# Fitting a minibinder to endoribonuclease YbeY

The surface our binder covers on endoribonuclease YbeY spans several strands and their neighbouring helices and loops, mixing hydrophobic side chains with charged ones. The binder has 63 residues and meets it with two helices and a C-terminal tail.

Target sequence: MNQVIDLQQKIQFDIAAICSYADSLSDAIAEAAGKTFSVAFISNERMKQLNSTFRGKDAATDVLSFPFEAQPFEPESDEIGDIVISAEQAQKQAAENGLSLEGEIKQLILHGVLHLCGYDHETDDGEMNARELELRDELGI

Starting binder: QELLKIAKETKKMKQAAKEAAKAYLARNKKDDDDDEEIIDAIYQLYVSYLILRAQFFGVKVYQ

Predicted starting complex, target first:
Amino acid sequence: MNQVIDLQQKIQFDIAAICSYADSLSDAIAEAAGKTFSVAFISNERMKQLNSTFRGKDAATDVLSFPFEAQPFEPESDEIGDIVISAEQAQKQAAENGLSLEGEIKQLILHGVLHLCGYDHETDDGEMNARELELRDELGI
Amino acid sequence: QELLKIAKETKKMKQAAKEAAKAYLARNKKDDDDDEEIIDAIYQLYVSYLILRAQFFGVKVYQ
């Protein structure tokens, strides 16, 4: 079961629908089969802090993905990591993209899950983008 | 030995943050002015987990 952690108060959305969607991704995405992940929602201010700490950028962004890999001395785990989303940035981008907020959040979660599965669009030859588009079509998002 | 202790502690931090966030959402809210302090405490615990995992075990963060 995938976990959703809402740590912001500014943007309202259907958390139950997001939980159901997150759980459906473990079934729909072969790379995530049998794996678990967490999704956390935070404010723009807190996202700016995280983006500065982890990527050296003094700006908020829409999503950050934190892969998890158990160390050799740790028990094996089905956990693949955390996806952290700015709810405010998602709302802004939903409006810019002509999507509902829920639709934008679903796309950001899919993007984050692919990163947790090992895709990296900054260093690949388009494999992540192609996979993301394929899955969006299959999922109807 | 020390890394194992840190790994166990980070796992407790994330679990505690998850449980606190769930309990917070389950509360029936009538007035939420105090909620910023509660949410901040949960966020600080969760972020501490992310920072410590990265610091001691190396985590590449993606956008």

All structures here are computed, as is every verdict on whether binding rises, falls or holds; nothing is measured. Each mutant is made from the current lead, the best design so far, and compared with it. Changes are always in the binder, and the residues they contact are the target's.

## 1. A7→W + V59→W + K60→R + Q63→L

Problem: A7 touches target E74, V59 meets F66 and P67, K60 grazes S65 and P67, and Q63 hydrogen-bonds to R55 and T61. Should we expect these changes to leave binding intact?

Solution: No, predicted binding becomes far worse. W7 gains contacts, but W59 shifts to target F54, L63 loses the side-chain hydrogen bonds, and binder R53 releases target E69 and E74. Those polar losses may outweigh the added packing.

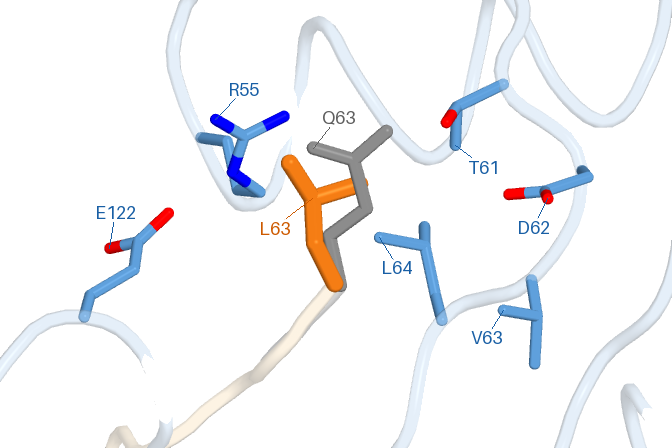
Q63→L near target R55 and T61, with the old side chain gray, the new one orange and target residues blue. The close-ups each come from a single predicted structure, whose polar contacts are dashed; the text follows the consensus of the predictions, so the two can differ.

## 2. Y46→V + Q63→I

Problem: Y46 lies against target I5, L7 and A40 and hydrogen-bonds to D82; Q63 bonds to R55 and T61. How do these changes affect the bound state?

Solution: Its computed stability is about the same, so the lead stays. V46 has no lasting contact, while I63 keeps backbone bonds to target H111, H115 and H121. Neither original side chain seems essential, though a new salt bridge from binder E36 to target R46 may compensate.

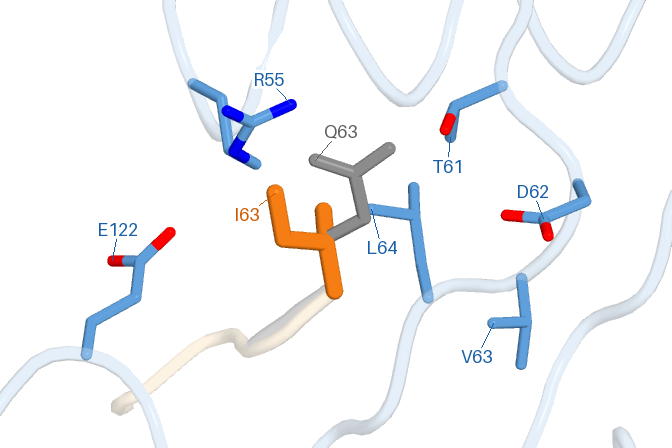
Q63→I beside target R55, T61 and D62.

## 3. V47→I + R53→Q

Problem: V47 touches target L50. R53 rests on target F68, hydrogen-bonds to the E69 backbone and forms a salt bridge with E74. Which way does binding move?

Solution: Steeply downward, in the prediction. I47 still touches target L50, but Q53 keeps only F68. The likely cost is that shorter, neutral glutamine gives up arginine's polar links.

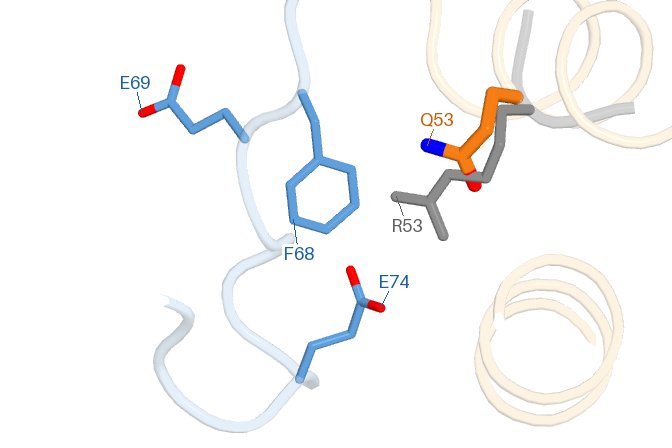
R53→Q beside target F68, E69 and E74.

## 4. L4→E + Y46→L

Problem: L4 touches target F73, and Y46 contacts I5, L7, A40 and D82. Could this pair boost affinity?

Solution: Yes, predicted binding improves, and this mutant becomes the current lead. E4 still meets target F73, while L46 only brushes A40. Binder A21 gains target I5, and binder E36 pairs with target R46. Mutant 2 gains those too without improving, so the contacts leave the benefit unexplained.

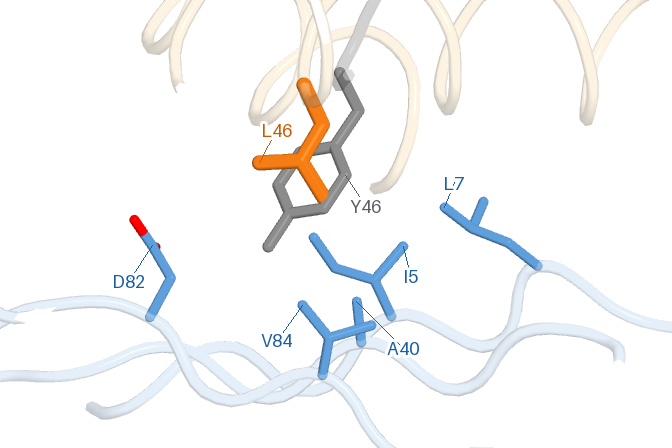
Y46→L among target I5, L7, A40 and D82.

## 5. K18→Q + R53→Y + V61→I + Q63→T

Problem: K18 contacts target Q3 and E79, R53 holds F68, E69 and E74, V61 sits among F54, R55, L64 and F66, and Q63 bonds to R55 and T61. Do these changes undermine the current lead?

Solution: Yes, modelled binding suffers badly. Q18 and Y53 lose the salt bridges to target E79 and E74, and T63 sheds hydrogen bonds, while I61 keeps most packing. The lost charge pairing plausibly contributes.

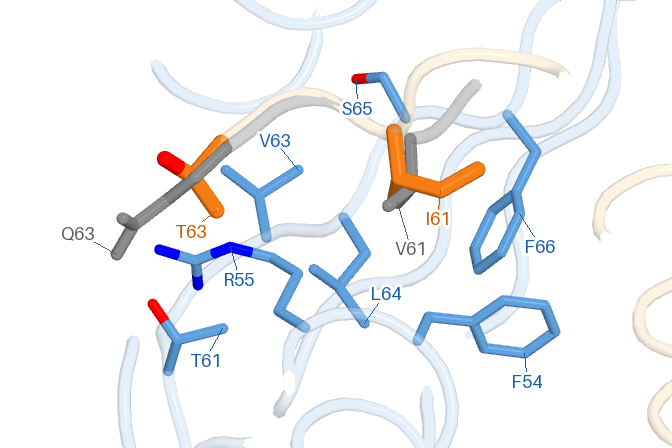
Q63→T and V61→I near target F54, R55, T61 and F66.

## 6. E4→K + Y43→F + V61→K + Y62→L

Problem: E4 touches target F73, and Y43 meets I42 and R46. V61 nestles by target F54, L64 and F66, while Y62 pairs backbones with S65. Should we expect binding to hold or change?

Solution: It is predicted to change for the worse. K4 and F43 keep their packing, but K61 leaves the hydrophobic patch and L62 moves onto it, losing the backbone pairing. A charge at position 61 probably displaces the tail.

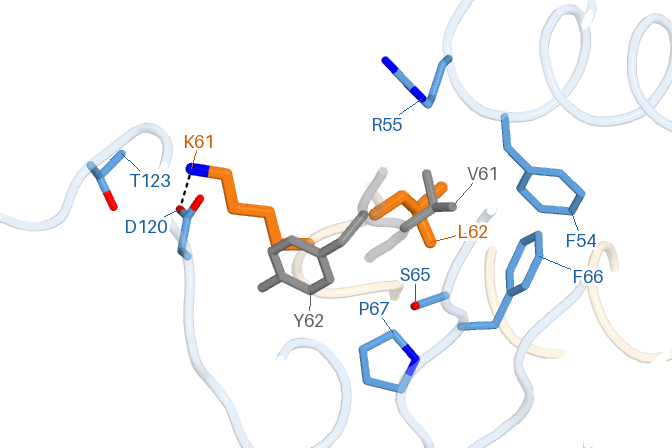
Y62→L and V61→K near target F54, S65, F66 and P67.

## 7. E4→Q + K22→R + L46→M + A54→E

Problem: E4 touches target F73 and A54 touches target F54, while K22 and L46 skim Q3 and A40 respectively. What happens to the bound state?

Solution: It is essentially unaltered in the model, and the lead stays. M46 reaches target V84, and the others keep their partners. These positions appear tolerant, with no evident need for a negative charge at 4.

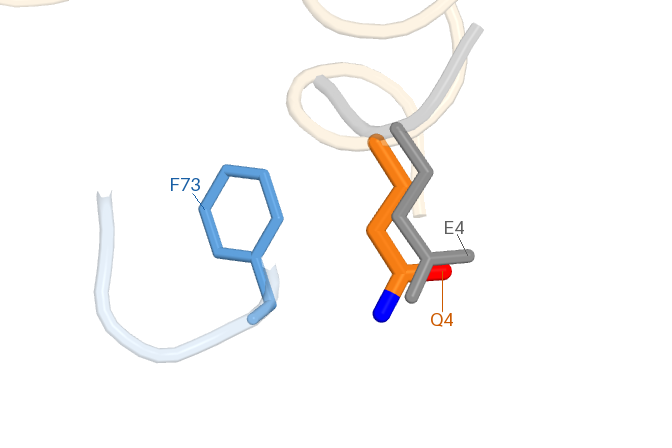
E4→Q beside target F73.

## 8. A7→V + K14→P + K60→R + Y62→R

Problem: A7 meets target F73 and E74, and K14 pairs with E79 and D82. K60 makes only glancing contact; Y62 lies against target P67, H115 and D120. In which direction does binding go?

Solution: Far downward, by the computation. R60 and R62 gain salt bridges to target E69 and D120 respectively, but V7 loses E74 and P14 has no stable contact. Proline removes a well-placed charge and may also distort the first helix.

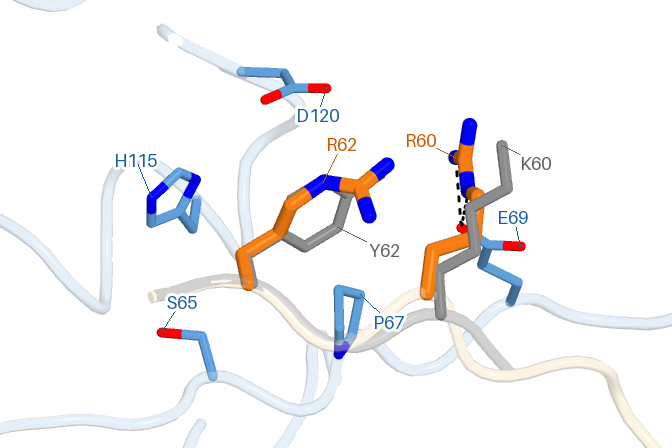
Y62→R and K60→R near target P67, E69, H115 and D120.

## 9. E36→D + R53→M

Problem: E36 pairs with target R46, and R53 engages F68, E69 and E74. Could these changes tighten binding?

Solution: No, they are expected to weaken it greatly. D36 merely grazes target Q9, and M53 retains only F68. Aspartate seems too short for its salt bridge and methionine has no charge; either loss could matter.

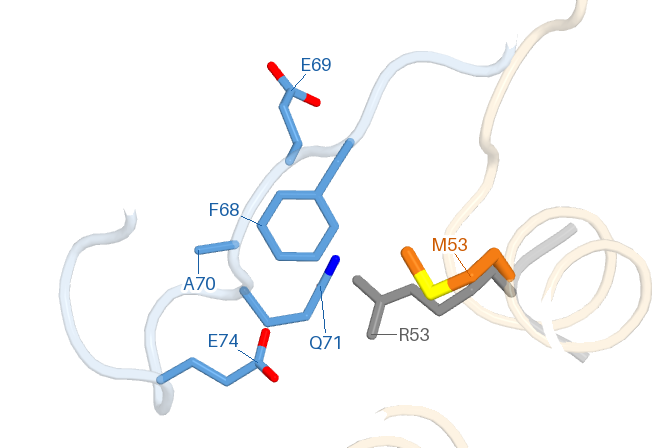
R53→M beside target F68, E69 and E74.

## 10. K14→Y + K18→L + D35→E + Q63→R

Problem: K14 pairs with target E79 and D82, K18 contacts Q3 and E79, D35 brushes Q9, and Q63 bonds to R55 and T61. Does this mutant undercut the current lead's strengths?

Solution: Yes, predicted binding falls sharply. E35 meets target Q9 and R63 pairs with D62, but Y14 and L18 lose the lysines' salt bridges. That acidic patch probably favors positive partners at these positions.

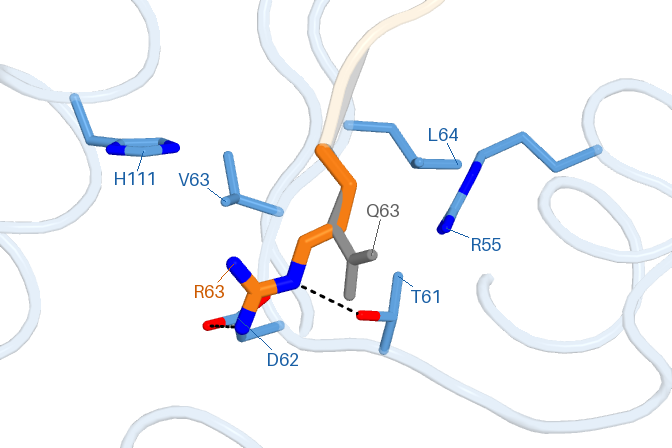
Q63→R near target R55, T61, D62 and H111.

## 11. A7→N + Y43→A + R53→K + F57→S

Problem: A7, R53 and F57 all contact the target loop from F68 to E74, while Y43 covers target I42 and R46. Should binding come through intact?

Solution: No, it is computed to be much weaker. N7 bonds to target E74, but K53, although positive, keeps only F68. A43 touches just target L7, and S57 hardly makes contact. Lysine's shorter reach and the missing aromatic rings may both contribute.

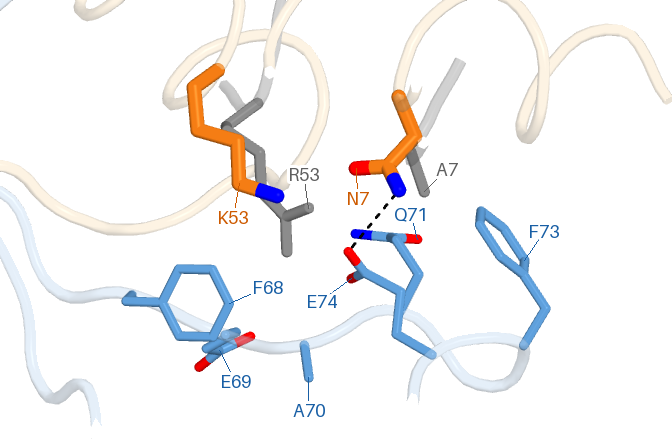
R53→K and A7→N near target F68, E69, F73 and E74.

## 12. L45→N + L50→F

Problem: L45 has no persistent target contact, and binder L50 rests on target F54 and F66. How would you describe the effect on the bound state?

Solution: Its predicted stability hardly moves, so neither change is kept. N45 stays off the target, while F50 adds D82 and V84. The ring apparently fits, but more contact need not mean more benefit.

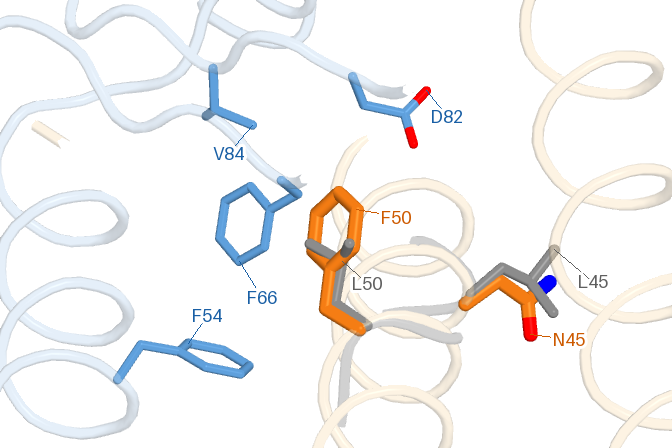
L50→F and L45→N with target F54, F66, D82 and V84.

## 13. K11→R + L25→E + D32→P + Y43→F

Problem: K11 grazes target P75, L25 and D32 lack lasting contacts, and Y43 touches target I42 and R46, bonding to the latter's backbone. Which way does binding shift?

Solution: Upward, in the prediction, and this mutant becomes the current lead. R11 pairs with target E74, the P32 backbone bonds to Q9, and F43 trades its hydrogen bond for packing on target L50. E25 makes only faint contact. The gain may be shared, since no change is tested alone.

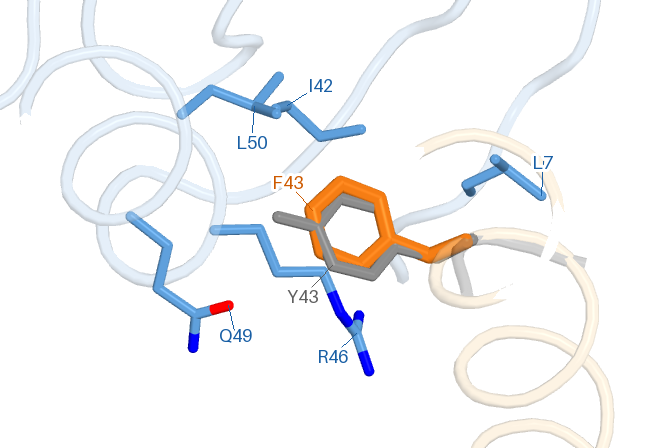
Y43→F among target I42, R46 and L50.

## 14. L3→A + I51→K

Problem: L3 touches target F73, and I51 meets T53 and F54. Could these changes raise affinity?

Solution: No, modelled binding stays level, and the lead is unchanged. A3 still reaches target F73, while K51 keeps T53 but loses F54. Neither large hydrophobic side chain appears critical.

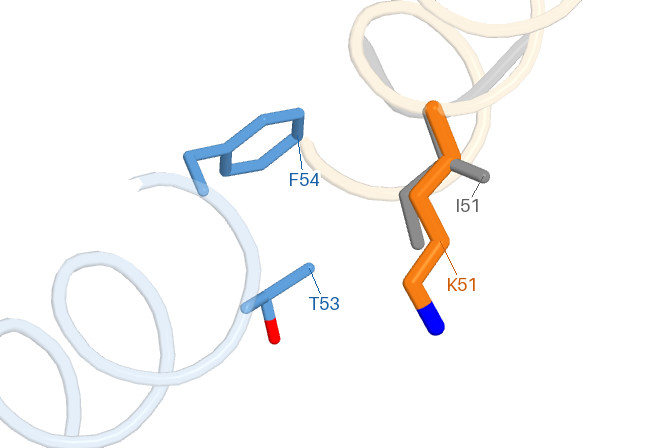
I51→K beside target T53 and F54.

## 15. R11→N + E25→F + L50→F + R53→A

Problem: R11 and R53 both pair with target E74, E25 skims V4 and I15, and binder L50 lies on target F54 and F66. Do these changes erode what the current lead does well?

Solution: Yes, predicted binding weakens. F25 gains target I5 and D6, and F50 adds D82 and V84, but N11 and A53 disengage. The extra packing probably cannot repay the lost salt bridges.

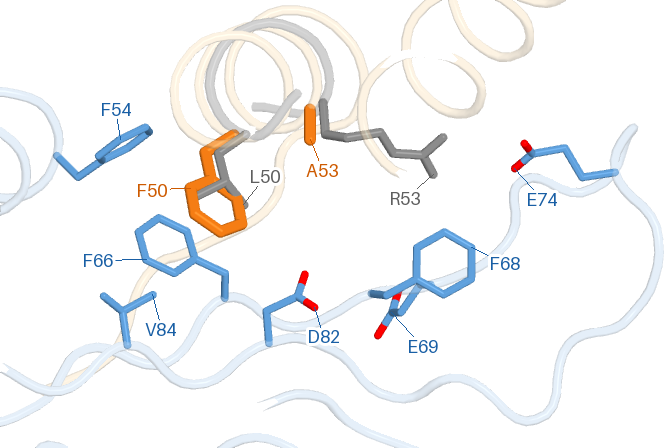
L50→F and R53→A near target F54, F66, F68 and E74.

## 16. L50→F + K60→R

Problem: Binder L50 touches target F54 and F66, while K60 brushes S65, F66 and P67. Should we expect binding to stay intact or change?

Solution: It stays about the same in the computation, so the lead stands. F50 again adds target D82 and V84, and R60 pairs with D120, while binder V61 loses target R55. The contacts do not show why these additions bring no gain.

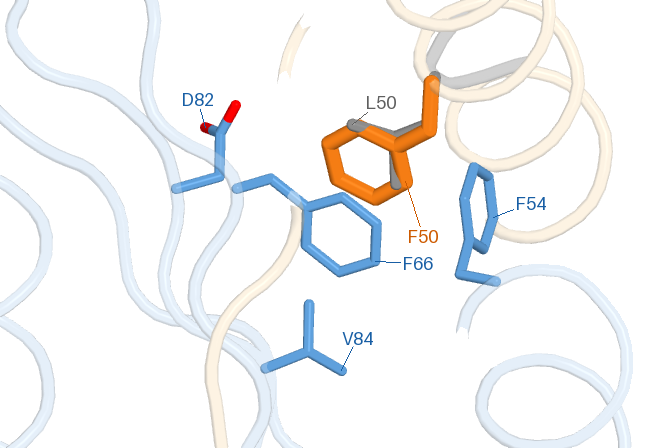
L50→F among target F54, F66, D82 and V84.

## What this target wants from a binder

The best design is mutant 13, which carries L4→E + K11→R + L25→E + D32→P + Y43→F + Y46→L. It is predicted to bind better than the start, with a confidently modelled interface.

Final binder: QELEKIAKETRKMKQAAKEAAKAYEARNKKDPDDDEEIIDAIFQLLVSYLILRAQFFGVKVYQ

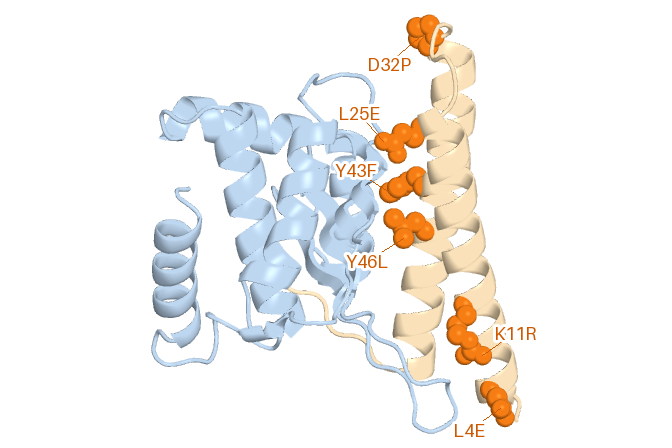
The whole final complex, with the target pale blue, the binder pale orange and side chains that differ from the start as orange spheres.

The predictions favor positive side chains facing the target's acidic residues: binder R53 and R11 at E74, and K14 at E79 and D82. Every mutant that replaces R53, even with lysine, loses its salt bridge and fares worse, although other changes always accompany it. Near target R46 the charges reverse, with binder E36 and D40 as partners.

They also favor hydrophobic packing along the second helix: I39 and I42 against target L7, phenylalanine at 43 against target I42 and L50, leucine or phenylalanine at 50 against target F54 and F66, and F57 against target F73. In the tail, they favor nonpolar V61 on the target's F54 patch and Y62 pairing backbones with target S65. Binder positions 3, 4, 46 and 51 appear more forgiving.

The predictions argue against removing those salt bridges, putting proline at binder position 14 or placing lysine at 61. Adding a larger side chain for extra contact does not reliably improve predicted binding.